# Antibody Fv design against an AlpA family regulator

The binder covered a largely hydrophobic surface on an AlpA family transcriptional regulator from Desulfopila sp. IMCC35006, made up of a proline-rich loop, a helix near the C-terminus and several neighboring side chains. All structures and outcomes here came from computation, and none was measured in an experiment.

Target sequence: MKRVDARSEQSVSKGFYRLPQIIGDRKANPPIEPLLPISRSAFYAGIKKHIYPAPIRLSARVSLWRVEDITRLLEDLGNNKSN

Starting Fv: VH: QVQLVQSGAEVKKPGSSVKVSCKASGGIISKLAISWVRQAPGQGLEWMGWIYSGLLLINYAQKFQGRVIITADESSNTAYMELNSLKSEDTAVYYCAKLAKITLKRGRLYFPDYLDIWGQGTMVTVSS VL: DIVLTQTPLSLPVSLGDQASISCRSSQSYVHSNGYTYLHWYLQKPGQSPKLLIYKISNRASGVPDRFSGSGSGTDFTLKISRVEAEDLGVYFCSQASPNFKYTFGAGTKLELK

Folding the sequences together gives this model.
């Protein structure tokens, strides 16, 4: 199990993603490439259906996802044998 | 090996609807991205839309938005394409086809943009 | 939206000839993942289309090595080094835009002289 310090906007070694780091943001400077190239609405619909991991809500405006949960999701989707 | 088997030919009157089925074997429909492509007689291929039901992803070509409904039913392992308000120009062979395998590379998912397995096609004839 | 222009629309050949089919994309698009490629399908008479070449130059399973694809940017080519009877049919190029919208070229019919 990988343990990473949290609560920093310097995200890679800190163990959390914000939404743009997951689904990308072409308007960012520099642009953020997606890990999971789907729309915001599709991502939240999948959270509601428990397909995607739910966020950790730090505040009304701040949601985080554990890097390990997103990584597991991506590995599961990338290893789908029936596809 | 995934296989896609489609429903039989249909003859329809203008203004009616058609629902073509696409049954998967060798794979689970909710884990496949299924695209629908049609071909009018003597014409090229025209993409209509696709579904990946396990990821809640659906996308329609703008030309068909509002007339086409693409669904999937996991219990019967079948995808469906319903086209409403049929006109004579909707006479075509309708194909389902699966998107090639999603890949994970350097921590990022890539949805391929090519169709590796095709159904046999369903002829839909719209005539008075 | 991407428009794919195939040339020629009809390509009469004798068996054993080399054949070359061109596909030009209206715009150069490279997805952020480094994959925005052109694909080729063959539709033999009375059959469904089948994948022939994916990602510019990769042959699909069972496709003989007399088929080769090449190109970059907006210009792509499919070549057949020695045409055989089973190669006759209509060849389509295909590309997806962002948001996974698909487009096909109009097709090139490979037929006997």

Binder residues carry H: (heavy chain) or L: (light chain), and target residues have no prefix. Numbering is sequential along each chain.

At the start, CDR-H3 held the target loop through H:R108, H:L109 and H:F111, while H:L104 and H:L109 lay against the helix at L74, E75 and L77. Three CDR-H2 leucines covered I38, K49, I51, Y52 and L77, and H:K31 rested on N80. Each candidate was built from, and compared with, the best design up to that point, called the working design.

## 1. H:Y52F/H:K101R

H:Y52F/H:K101R ranked about level with the starting design. Position H:52 in CDR-H2 had no lasting target contact with or without its hydroxyl. In CDR-H3, lysine had grazed N80, and the longer arginine also reached K81 and N83, but only faintly. Neither mutation was kept.

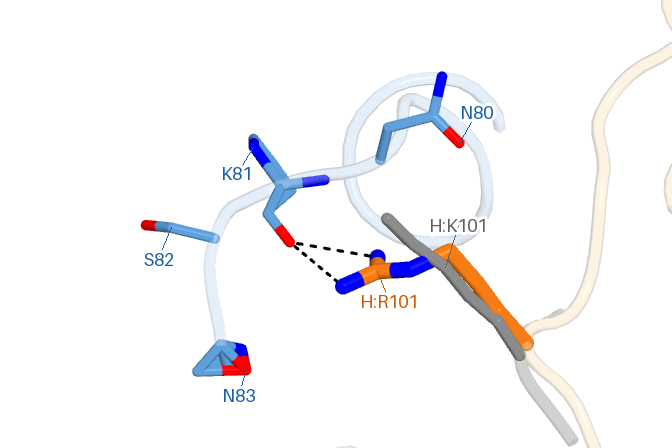
H:K101R near N80, K81, S82 and N83, with the old side chain in gray, the new one in orange and target residues in blue. Only one of the repeated predictions is pictured each time, with dashes for its possible hydrogen bonds; only those that persist from model to model count as bonds in the text.

## 2. H:I102P

H:I102P was computed to be unfavorable. Isoleucine and proline both brushed L77 and G78, so the contacts did not explain the drop. Proline removes a backbone NH and restricts backbone angles, which may have suited this part of CDR-H3 poorly.

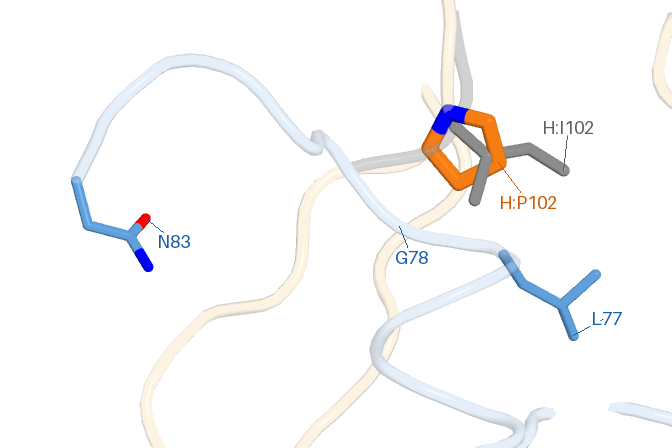
H:I102P beside L77, G78 and N83.

## 3. H:G26K

The ranking hardly moved with H:G26K. This CDR-H1 position did not engage the target as glycine or as lysine, so the added charge had no evident partner there.

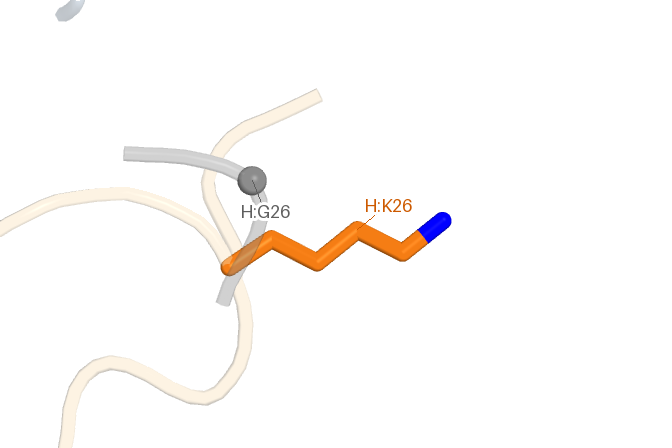
H:G26K, with no target residue close enough to draw.

## 4. L:F100M

L:F100M was computed to be neutral. The CDR-L3 phenylalanine had just reached P37, and methionine lost that contact, which was apparently too marginal to matter.

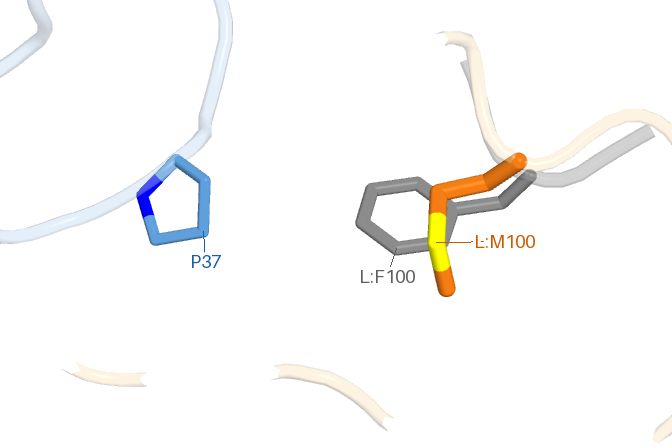
L:F100M near P37.

## 5. H:D113I/H:L115F

The candidate with H:D113I/H:L115F ranked far worse. Neither original residue had held the target, yet the mutant could not be placed on it reliably. Both positions lie toward the base of CDR-H3, where replacing a charge and enlarging a side chain may have disturbed the loop's support. Their separate effects were unresolved.

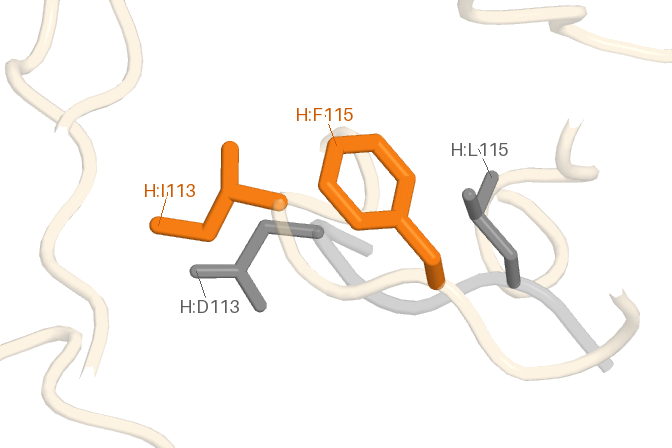
H:D113I/H:L115F, with no target residue in drawing range.

## 6. H:A33R/H:K101R

H:A33R/H:K101R ranked better and became the working design. H:R101 went beyond the lysine's faint contact with N80, forming hydrogen bonds to the backbone of G78 and N80 and both bonding to and lying against N83. Arginine's guanidinium group has several donors, which suits the exposed carbonyls at the end of a helix. Elsewhere, H:L55 lost its backbone hydrogen bond to Y52.

Position H:33 in CDR-H1 had no regular target contact before or after. H:K101R had brought no gain alongside H:Y52F in candidate 1, so H:R33 may have helped indirectly, but neither arginine was tested alone.

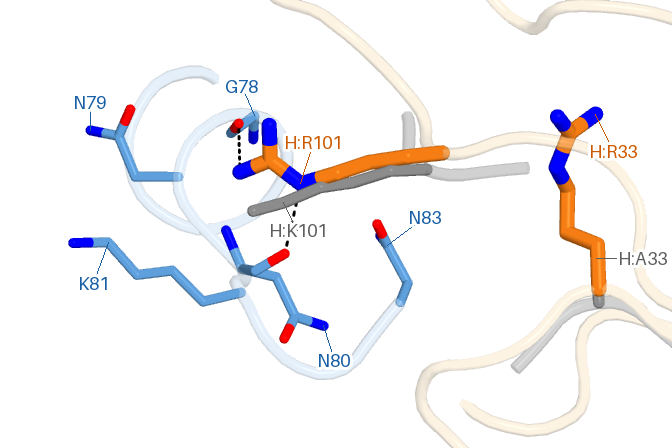
H:A33R/H:K101R with G78, N79, N80, K81 and N83.

## 7. L:S32F

L:S32F was computed to be favorable and was carried forward with the two arginines. The small CDR-L1 serine had only skimmed E33, whereas phenylalanine nestled against R26, P31, I32, E33 and P34. An aromatic ring fits well against prolines and the aliphatic parts of long side chains, and this added coverage probably explained the gain. It came despite the loss of the hydrogen bond from H:R101 to the N80 backbone.

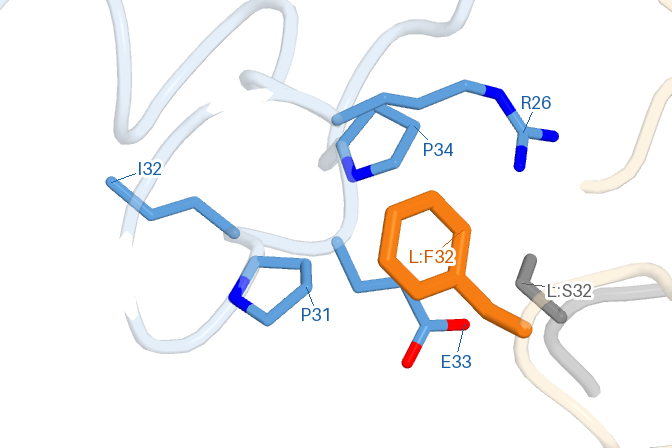
L:S32F against R26, P31, I32, E33 and P34.

## 8. H:Y114Q/L:F32S

Combining H:Y114Q/L:F32S was computed to be strongly unfavorable. The return to serine gave up the ring's packing on R26 and P31 through P34, leaving a glancing contact with E33. Position H:114 in CDR-H3 stayed clear of the target in both forms. The lost packing probably contributed, but this candidate could not apportion the drop.

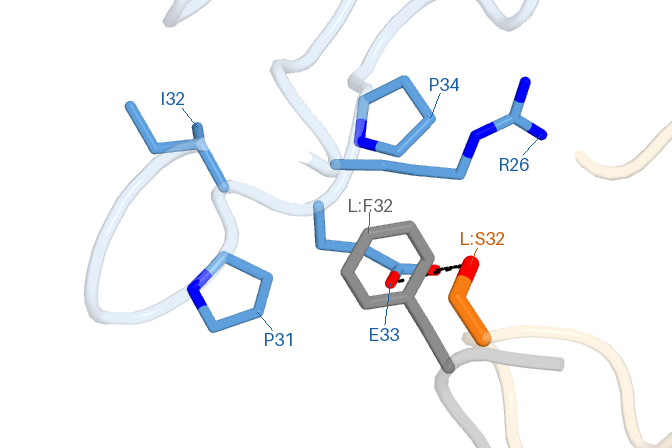
L:F32S beside R26, P31, I32, E33 and P34.

## 9. H:Y114Q

On its own, H:Y114Q ranked far worse than the working design. Neither tyrosine nor glutamine contacted the target consistently, and H:R101 even regained its bond to the N80 backbone, so target contacts offered no explanation. The tyrosine ring may have braced CDR-H3 within the antibody. This mutation could therefore have caused much of the drop in candidate 8.

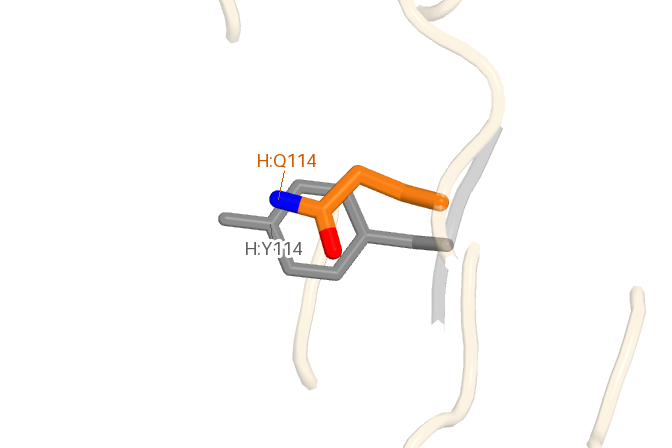
H:Y114Q, with no target residue near enough to show.

## 10. H:I58T/H:P112S

A large fall in rank followed H:I58T/H:P112S. Neither H:I58 in CDR-H2 nor H:P112 in CDR-H3 had gripped the target, but no dependable binding arrangement emerged for the mutant. Each sits directly after a contacting residue, H:L57 and H:F111 respectively, so either polar replacement could have loosened a binding loop.

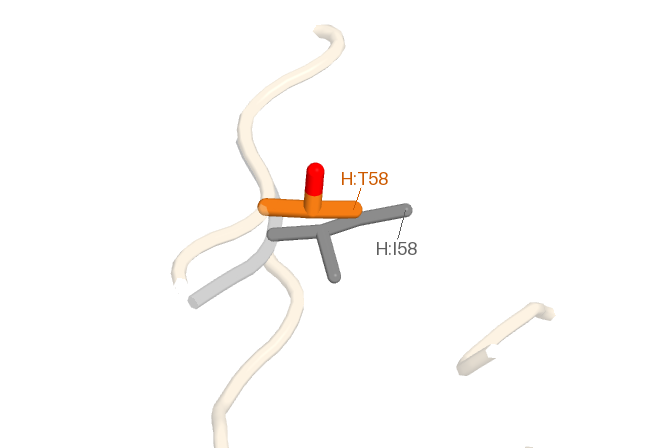
H:I58T, with no target residue close enough to draw.

## 11. L:I56V

L:I56V ranked essentially the same as the working design. It trimmed one carbon from a CDR-L2 side chain that did not engage the target at either size, and it was not adopted.

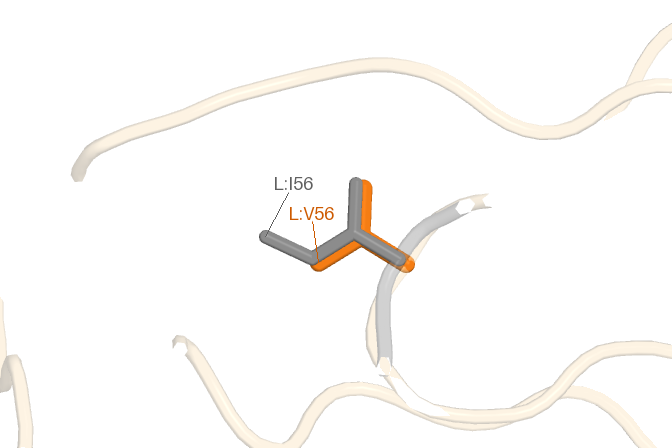
L:I56V, with no target residue in drawing range.

## 12. H:R106L/L:I56V

The pair H:R106L/L:I56V was computed to make little difference. Neither position had a persistent target contact before or after, which suggested that the charge of H:R106 in CDR-H3 was dispensable. A hydrogen bond appeared between H:Y110 and E33 without lifting the rank.

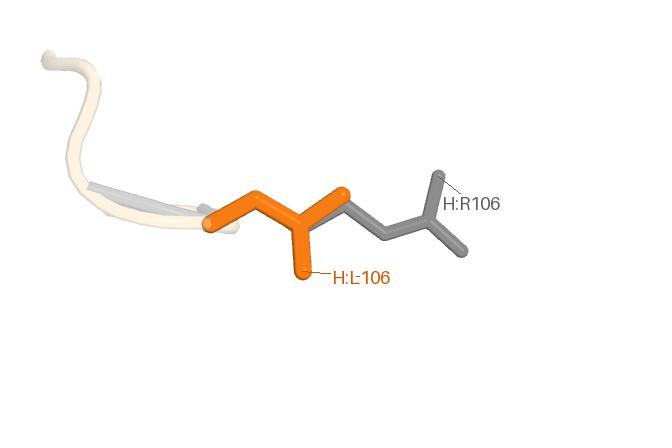
H:R106L, with no target residue near enough to show.

## 13. H:Y52F

H:Y52F alone left the ranking about where it was. In the working design, the tyrosine lightly met L77 and N80, and phenylalanine lost those contacts while H:Y110 again bonded to E33. As in candidate 1, the hydroxyl seemed to matter little.

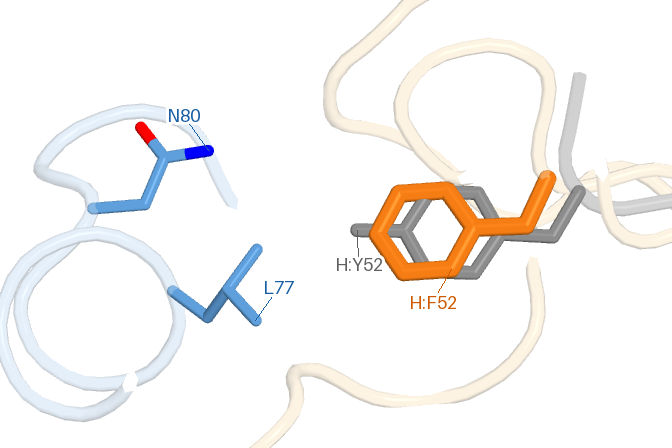
H:Y52F near L77 and N80.

## 14. H:R106L/H:D113I

With H:R106L/H:D113I, the candidate ranked far worse. Neither original side chain had been a steady contact, but the mutant's position on the target became uncertain. H:R106L had been tolerated in candidate 12, while H:D113I had also been present in the collapse of candidate 5. That pointed to the aspartate as a likely support for CDR-H3, although it was never mutated alone.

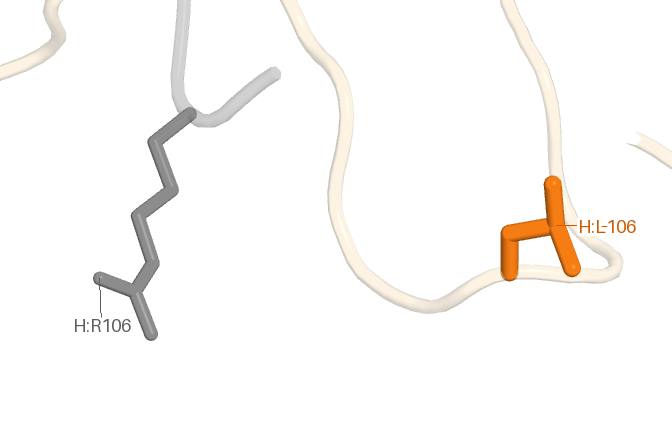
H:R106L laid onto the earlier design's pose, with no target residue close enough to draw.

## 15. H:K105T/L:F32S

H:K105T/L:F32S was computed to be unfavorable. Position H:105 in CDR-H3 made no sustained target contact as lysine or threonine. L:S32 formed a hydrogen bond to E33, but the phenylalanine's broad packing was gone. In light of candidate 7, a polar bond was probably a poor trade for that packing, though an effect of H:K105T could not be excluded.

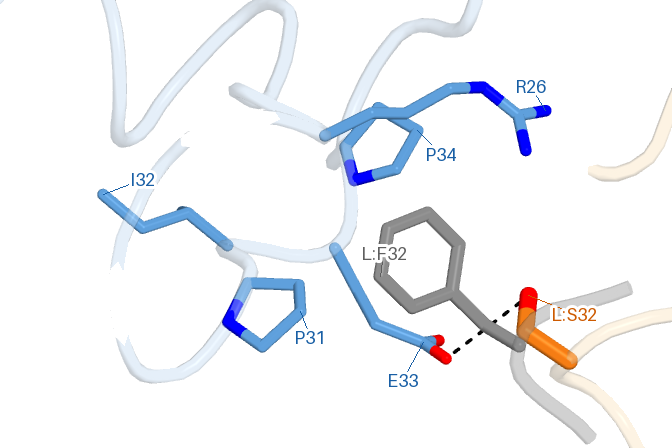
L:F32S with R26, P31, I32, E33 and P34.

## 16. H:Y52F/H:P112S

H:Y52F/H:P112S ranked worse. Position H:52 again lost its light contacts with L77 and N80, and H:112 stayed off the target in both forms. New hydrogen bonds from H:Y110 to E33 and from L:Y29 to R26 did not make up the deficit. Because H:Y52F alone had been neutral, H:P112S was the likelier cause, perhaps by making CDR-H3 more flexible. That reading also fitted candidate 10.

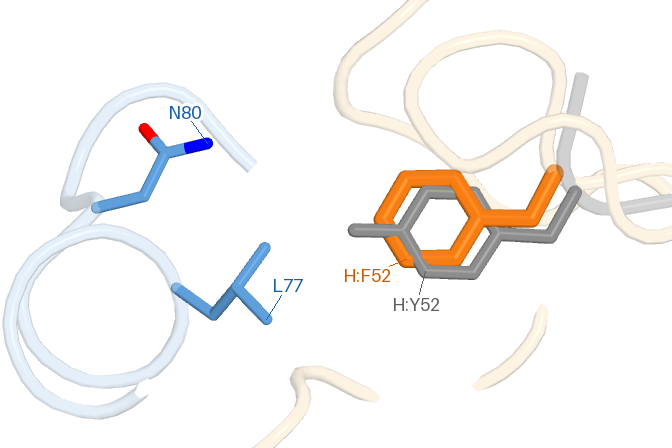
H:Y52F beside L77 and N80.

## The final design

Candidate 7 was the best overall, carrying H:A33R/H:K101R/L:S32F. It ranked far better than the start, and its interface was predicted with moderate confidence.

Final Fv: VH: QVQLVQSGAEVKKPGSSVKVSCKASGGIISKLRISWVRQAPGQGLEWMGWIYSGLLLINYAQKFQGRVIITADESSNTAYMELNSLKSEDTAVYYCAKLARITLKRGRLYFPDYLDIWGQGTMVTVSS VL: DIVLTQTPLSLPVSLGDQASISCRSSQSYVHFNGYTYLHWYLQKPGQSPKLLIYKISNRASGVPDRFSGSGSGTDFTLKISRVEAEDLGVYFCSQASPNFKYTFGAGTKLELK

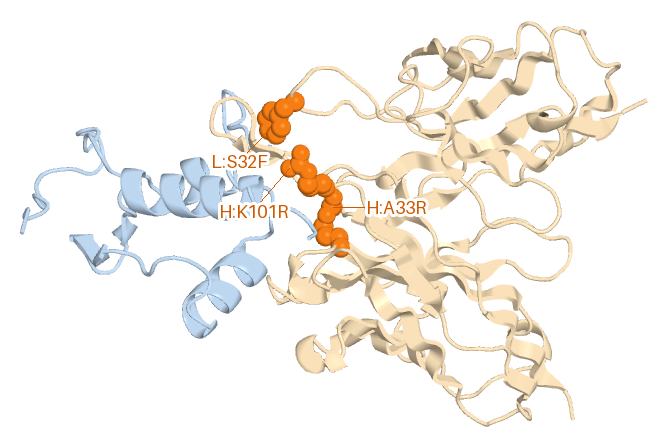
The final complex, with the target in pale blue, the binder in pale orange and side chains that differ from the start as orange spheres.

## What the predictions favored

The modelled interface rested on hydrophobic side chains: H:L55, H:L56 and H:L57 over I38, K49, I51, Y52 and L77, H:L104 and H:L109 on the helix around L74 and L77, and H:F111 on L36 through I38. Polar anchors came from H:R108, with a salt bridge to E33 and hydrogen bonds to the E33 and P34 backbone, and from the backbone pairing of H:L109 with L35. H:K31 stayed against N80. None of these positions was mutated, so their importance was inferred from contacts.

The predictions favored a large aromatic side chain at L:32, covering R26 and P31 through P34. They also favored arginines at H:33 and H:101 as a pair, although neither was among the final model's main contacts. Extra hydrogen bonds to E33 or R26 brought no evident benefit.

They disfavored serine at L:32, proline at H:102 and glutamine at H:114, and, on evidence from paired mutations, the replacement of H:P112 or H:D113. The base of CDR-H3 appeared best left intact, even where it made no steady contact with the target.